Q: The target is a DUF6894 domain-containing protein from Caulobacter: MTTFHFDIDSDGAATTEQVDAADAPAAIRQALLLVSEILRDHALCDHTAISLRISVRSQDEQVVWQGSARGLQPVVEDNDVKDPGETRADRPGSNPL

The starting antibody Fv is: VH: QVQLQESGPGLVKPSETLSLTCTVSGFSISVHPLHWVRQAPGKGLEWLGVIFSGGSTNYNTPFTSRLTISVDTSKNQFSLKLSSVTAADTAVYYCARGFIATLSHWGQGTLVTVSS VL: EIVLTQSPDFQSVTPKEKVTITCRASQSVDSYLHWYQQKPDQSPKLLIKHASQSASGIPSRFSGSGSGTDFTLTINSLEAEDAATYYCQQSDSYPYTFGQGTKLEIK

Backbone model:
Amino acid sequence: MTTFHFDIDSDGAATTEQVDAADAPAAIRQALLLVSEILRDHALCDHTAISLRISVRSQDEQVVWQGSARGLQPVVEDNDVKDPGETRADRPGSNPL
Amino acid sequence: QVQLQESGPGLVKPSETLSLTCTVSGFSISVHPLHWVRQAPGKGLEWLGVIFSGGSTNYNTPFTSRLTISVDTSKNQFSLKLSSVTAADTAVYYCARGFIATLSHWGQGTLVTVSS
Amino acid sequence: EIVLTQSPDFQSVTPKEKVTITCRASQSVDSYLHWYQQKPDQSPKLLIKHASQSASGIPSRFSGSGSGTDFTLTINSLEAEDAATYYCQQSDSYPYTFGQGTKLEIK
């Protein structure tokens, strides 16, 4: 068994986990299962947005695998755009510096 | 080291709400789903539910009307509330950390007895 | 809900012998089947993950096999400290479910 490091950034939360595996292919299979778990849990909890990055590092700090998943809901067209009305600048002076 | 510790009252009266807290350390609560599991005396393990750091939950079907799991990432805590308890809810309650679809680390468990 | 049925419920075993515990799922769980050990008065401990992968720090005498609906935990050359209750658990779908447990005692 050899120690690998999973560098995980899930929805802006970053962490590193130690994972023991027989070799790099075994560690990579565990990383694939982790990605699958996170995706399944998002779908089952109606959490449709995702930003996921995972890197697998060996003991000698070599990255042996990387994976990512990203999903964002599109911005709705009729958002609340500031009216061009003159009476009040929502920013102090509508002029740039 | 990954650690989880349950806390809360060991005795709860019937019809009241069972309330437990799990305090975690040694890992980022933001990446790992957090689970509650219970074990009635002399019985097997029963999964109650899971919460993700963003607050999304999934509850075992018999508990969907009575169970609330919540998380406070600033305190490294998550909690369980089970309303309208009966003697059937007497059990050891475990909190556990999810990792790669497993329950990788468990608290020591706390016995909650439901009795008049 | 996926029902997991373990066999046997109880077994009394002589040290150094090979022990086989089975878990059968009511529908396919692919490789999302895990094994836990619970010694008396202790919390469960993860032994085998994803059907066949050893958890960190687990002695090599523990092994798992299977996929789909039929799974096996094997203890090769049983030790006295292996007296415990063993549970299978699936994570293929919510709700997560456990088998009813297999209690091993040492003769």

All structures and binding effects here are computed, not measured.

Numbering each chain sequentially, how does heavy I100->L fare?

A: Heavy I100, in CDR-H3, rests against target Q30, L33 and L34 and has a backbone hydrogen bond with E37. The mutant ranks worse, so the starting design stays. No reliable pose emerges, but since leucine and isoleucine differ only in branching, shape probably matters here.

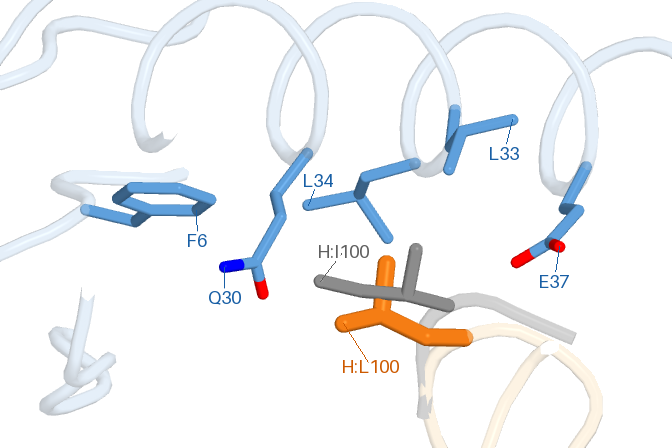
Heavy I100->L, with the old side chain gray, the new one orange, and target residues including Q30, L33 and L34 blue. These views use one predicted model apiece and draw its polar contacts as dashes; the text goes by what most predictions agree on, which may be fewer bonds.

Q: What about heavy G54->M?

A: This CDR-H2 glycine has no consistent target contact. Computed binding goes up sharply, making this the running best. Methionine lies against target D41, H42, C45 and H47, and the pose shifts: heavy S53, M54 and S56 gain backbone hydrogen bonds with target D41, while heavy F52 reaches target E37. These gains apparently outweigh the losses, which include the salt bridge from heavy R97 to target E17.

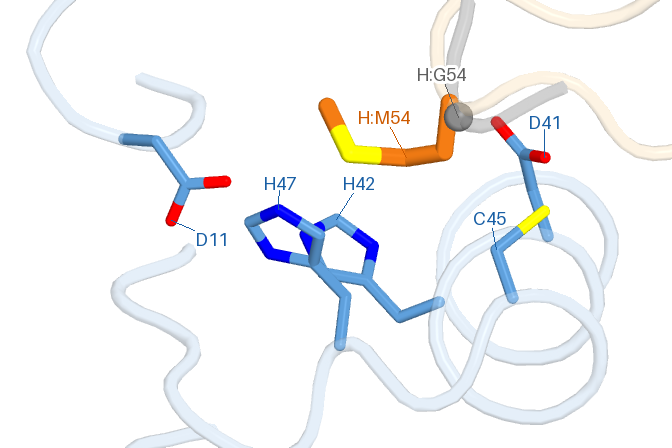
Heavy G54->M near target D41, H42, C45 and H47, with the old binder laid onto the new pose.

Q: And heavy S56->I + heavy F99->S + light S54->G?

A: Heavy S56 in CDR-H2 hydrogen-bonds to target D41 and touches L44, heavy F99 in CDR-H3 meets target E17 and V19, and light S54 in CDR-L2 grazes target D20. The combination ranks far lower and is dropped. Its placement is uncertain. Losing a hydrogen-bonding hydroxyl or an aromatic ring could be costly, but no single substitution can be blamed.

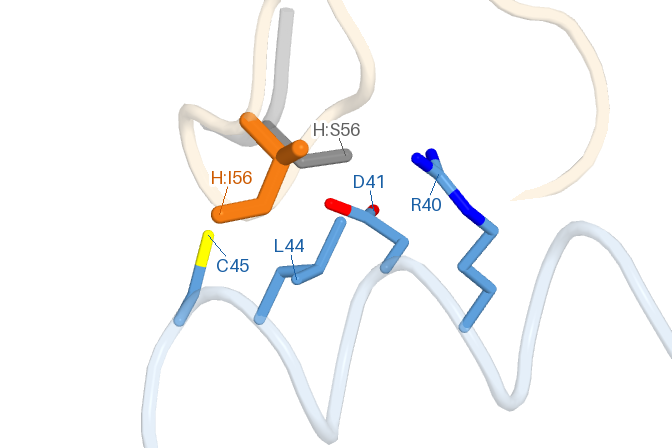
Heavy S56->I near target R40, D41, L44 and C45, with the mutant laid onto the earlier pose.

Q: What does heavy F52->P do?

A: The phenylalanine, in CDR-H2, sits against target E37 and D41. Replacing it is predicted to be very harmful, so it stays. The mutant has no dependable pose; proline removes the aromatic surface and may distort the loop that holds target D41.

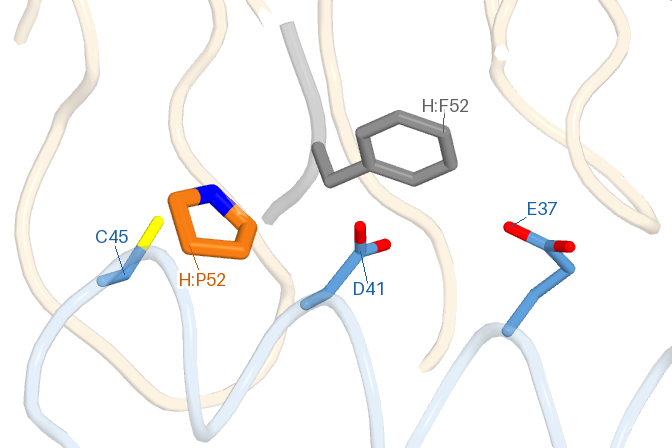
Heavy F52->P beside target E37, D41 and C45.

Q: How about heavy N58->D?

A: Heavy N58, also in CDR-H2, only brushes target R40. This mutant ranks better and becomes the running best. Aspartate forms a salt bridge with that arginine, so the gain likely comes from adding a complementary charge with almost no change in size.

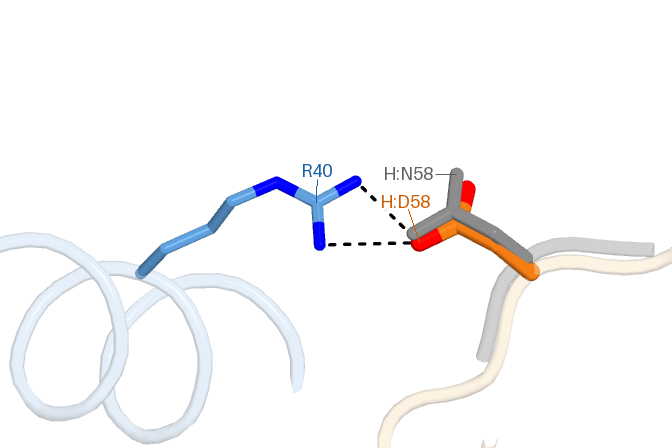
Heavy N58->D beside target R40.

Q: What happens with light H50->T?

A: This CDR-L2 histidine leans on target Q30. The substitution is predicted to be harmless but no improvement, and is not kept. Threonine makes no lasting contact, which suggests the histidine's contact contributes little.

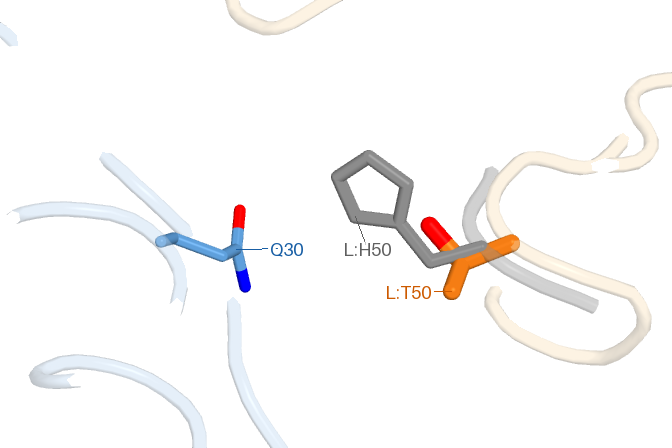
Light H50->T beside target Q30.

Q: And heavy M54->G?

A: The methionine covers target D41, H42, C45 and H47. Computed binding goes down steeply on reversion, so methionine remains. Glycine keeps the backbone hydrogen bond with target D41 but loses the packing, and heavy V31 and F52 lose contacts too. The side chain itself therefore seems important.

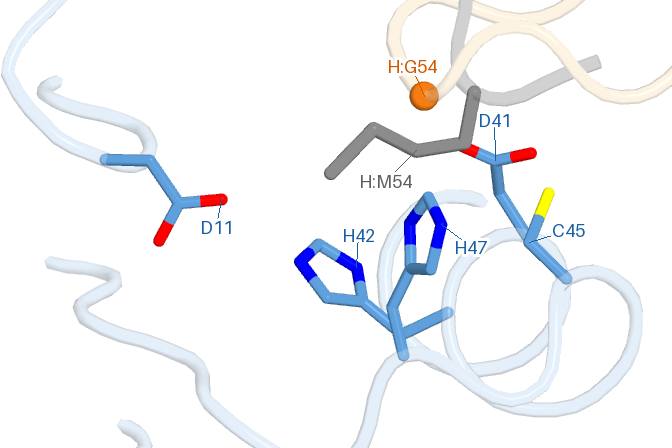
Heavy M54->G near target D41, H42, C45 and H47.

Q: How does light Q53->H compare?

A: Light Q53, in CDR-L2, touches target M1 and hydrogen-bonds to target Q30. The mutant ranks lower and is set aside. Histidine still meets target M1, and light Y94 gains contact with target R40, but the hydrogen bond disappears. The ring probably cannot place a polar atom where the flexible amide does.

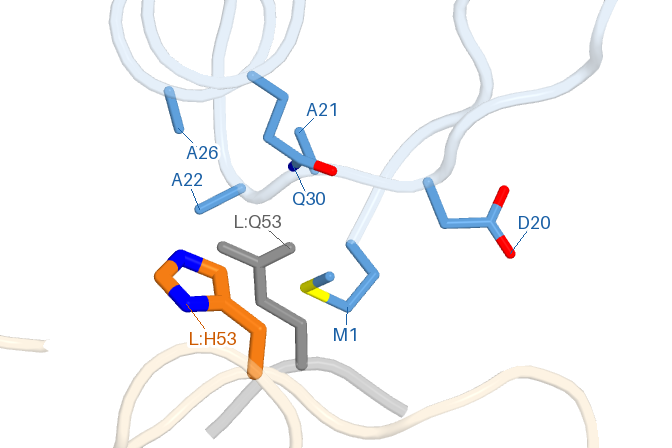
Light Q53->H near target M1, D20 and Q30.

Q: What about heavy M54->N?

A: Again the starting point is methionine against target D41, H42, C45 and H47. Asparagine ranks far worse and is not adopted. The model cannot place this mutant with confidence, but together with the glycine result, it suggests that the patch prefers a long, nonpolar side chain.

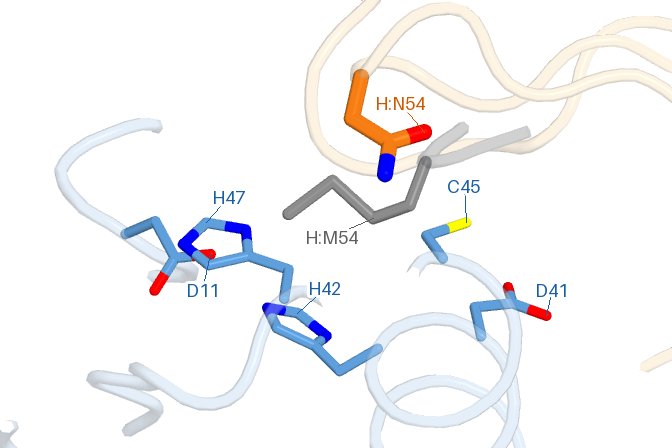
Heavy M54->N near target D41, H42, C45 and H47.

Q: What does light A55->L do?

A: This CDR-L2 alanine just reaches target D20. Leucine is predicted to be helpful and joins the running best. It only skims target M1 and D20, while light S56 gains a backbone hydrogen bond with target D20 and light Q53 leaves target M1. The benefit may be indirect, through how the loop settles.

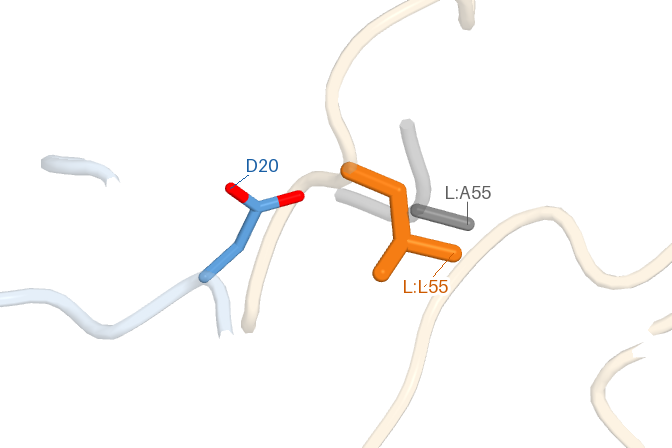
Light A55->L beside target D20.

Q: And heavy S30->R + heavy P33->S + heavy A101->R?

A: In CDR-H1, heavy S30 lightly touches target S10, A13 and I38, and heavy P33 grazes target E37. In CDR-H3, heavy A101 has a backbone hydrogen bond with that same glutamate. The mutant ranks higher, and all three substitutions carry forward.

Heavy R30 now rests on target A13, heavy S33 has no stable contact, and heavy R101 brushes target L33 and E37. Heavy F99 also gains target L34, and heavy I100 gains target V19. Better hydrophobic packing may explain the result, though the credit belongs to the set.

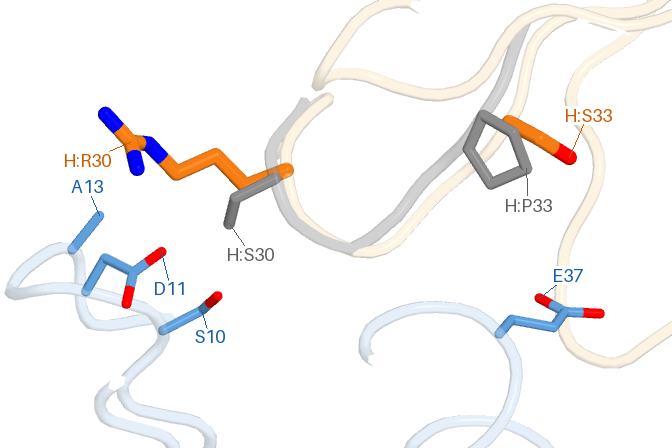
Heavy S30->R + heavy P33->S near target S10, D11, A13 and E37.

Q: How does heavy V31->L fare?

A: This CDR-H1 valine nestles against target I8, T15 and E17. Computed binding goes down, so valine stays. Leucine keeps target I8 and T15 but loses E17, and heavy R30 comes off target A13. Although light Y32 gains a hydrogen bond to target R29, the longer side chain seems to fit this strand surface less well.

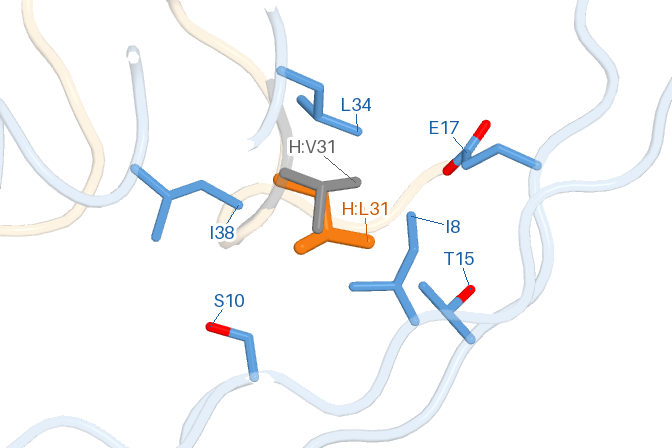
Heavy V31->L near target I8, T15 and E17.

Q: What happens with heavy R101->G?

A: The arginine makes only glancing contact with target L33 and E37. Glycine is predicted to be harmful and is not kept. It just grazes target E37, and heavy I100 loses target V19. A more flexible CDR-H3 may hold that isoleucine less well, though this does not show that arginine beats the original alanine.

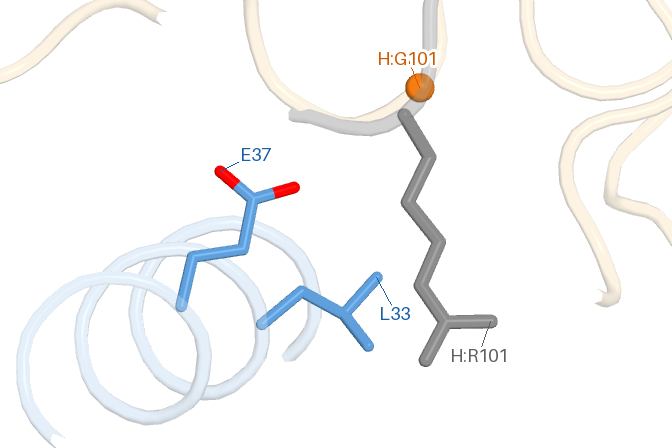
Heavy R101->G beside target L33 and E37.

Q: What about heavy I100->Y?

A: The isoleucine now sits among target V19, Q30, L33 and L34. Tyrosine ranks far lower, leaving the running best unchanged. It retains target V19 and Q30 but loses both leucines. As leucine also ranks worse at this position, the site appears to favor isoleucine's particular shape.

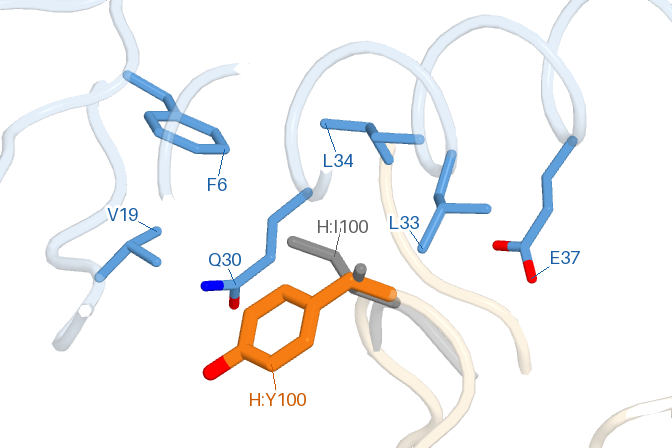
Heavy I100->Y near target V19, Q30, L33 and L34.

Q: And heavy F52->Y?

A: The phenylalanine lies against target E37 and D41. The mutant ranks about the same, so phenylalanine is retained. Tyrosine makes the same contacts, suggesting that the ring is what counts and the hydroxyl adds little.

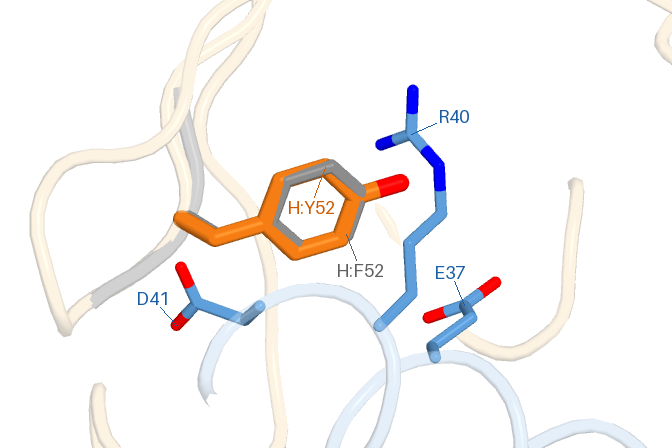
Heavy F52->Y near target E37, R40 and D41.

Q: Which design is best overall?

A: It carries heavy S30->R + heavy P33->S + heavy G54->M + heavy N58->D + heavy A101->R + light A55->L. It ranks far better than the start, and its interface is confidently predicted.

Its sequence is: VH: QVQLQESGPGLVKPSETLSLTCTVSGFSIRVHSLHWVRQAPGKGLEWLGVIFSMGSTDYNTPFTSRLTISVDTSKNQFSLKLSSVTAADTAVYYCARGFIRTLSHWGQGTLVTVSS VL: EIVLTQSPDFQSVTPKEKVTITCRASQSVDSYLHWYQQKPDQSPKLLIKHASQSLSGIPSRFSGSGSGTDFTLTINSLEAEDAATYYCQQSDSYPYTFGQGTKLEIK

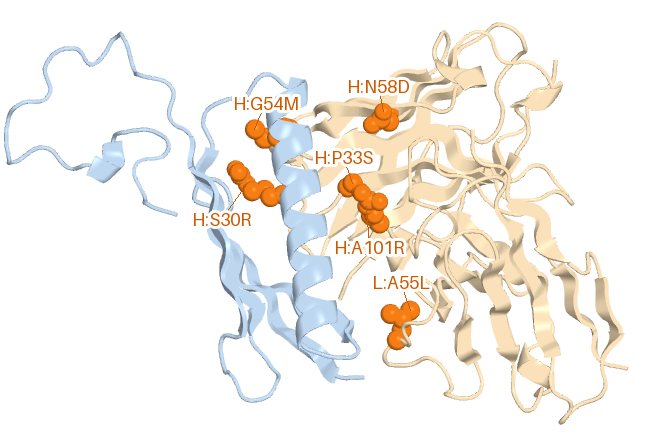
The final complex, with the target pale blue, the binder pale orange, and side chains that differ from the start as orange spheres.

Q: What does this target want from a binder?

A: The predictions favor a CDR-H2 fitted to the helix around target D41: methionine's long, nonpolar side chain at heavy 54, an aromatic ring at heavy 52, hydrogen bonds from the loop to that aspartate, and a negative charge at heavy 58 facing target R40.

They also favor beta-branched hydrophobic residues, with isoleucine at heavy 100 against target V19, L33 and L34, and valine at heavy 31 against target I8, T15 and E17. In the light chain, they prefer glutamine at 53, hydrogen-bonded to target Q30, and leucine at 55.

They argue against glycine or asparagine at heavy 54, proline at heavy 52, leucine or tyrosine at heavy 100, leucine at heavy 31, glycine at heavy 101 and histidine at light 53. Keeping heavy S56 and F99 also looks prudent, though that rests on their contacts and a combined mutant.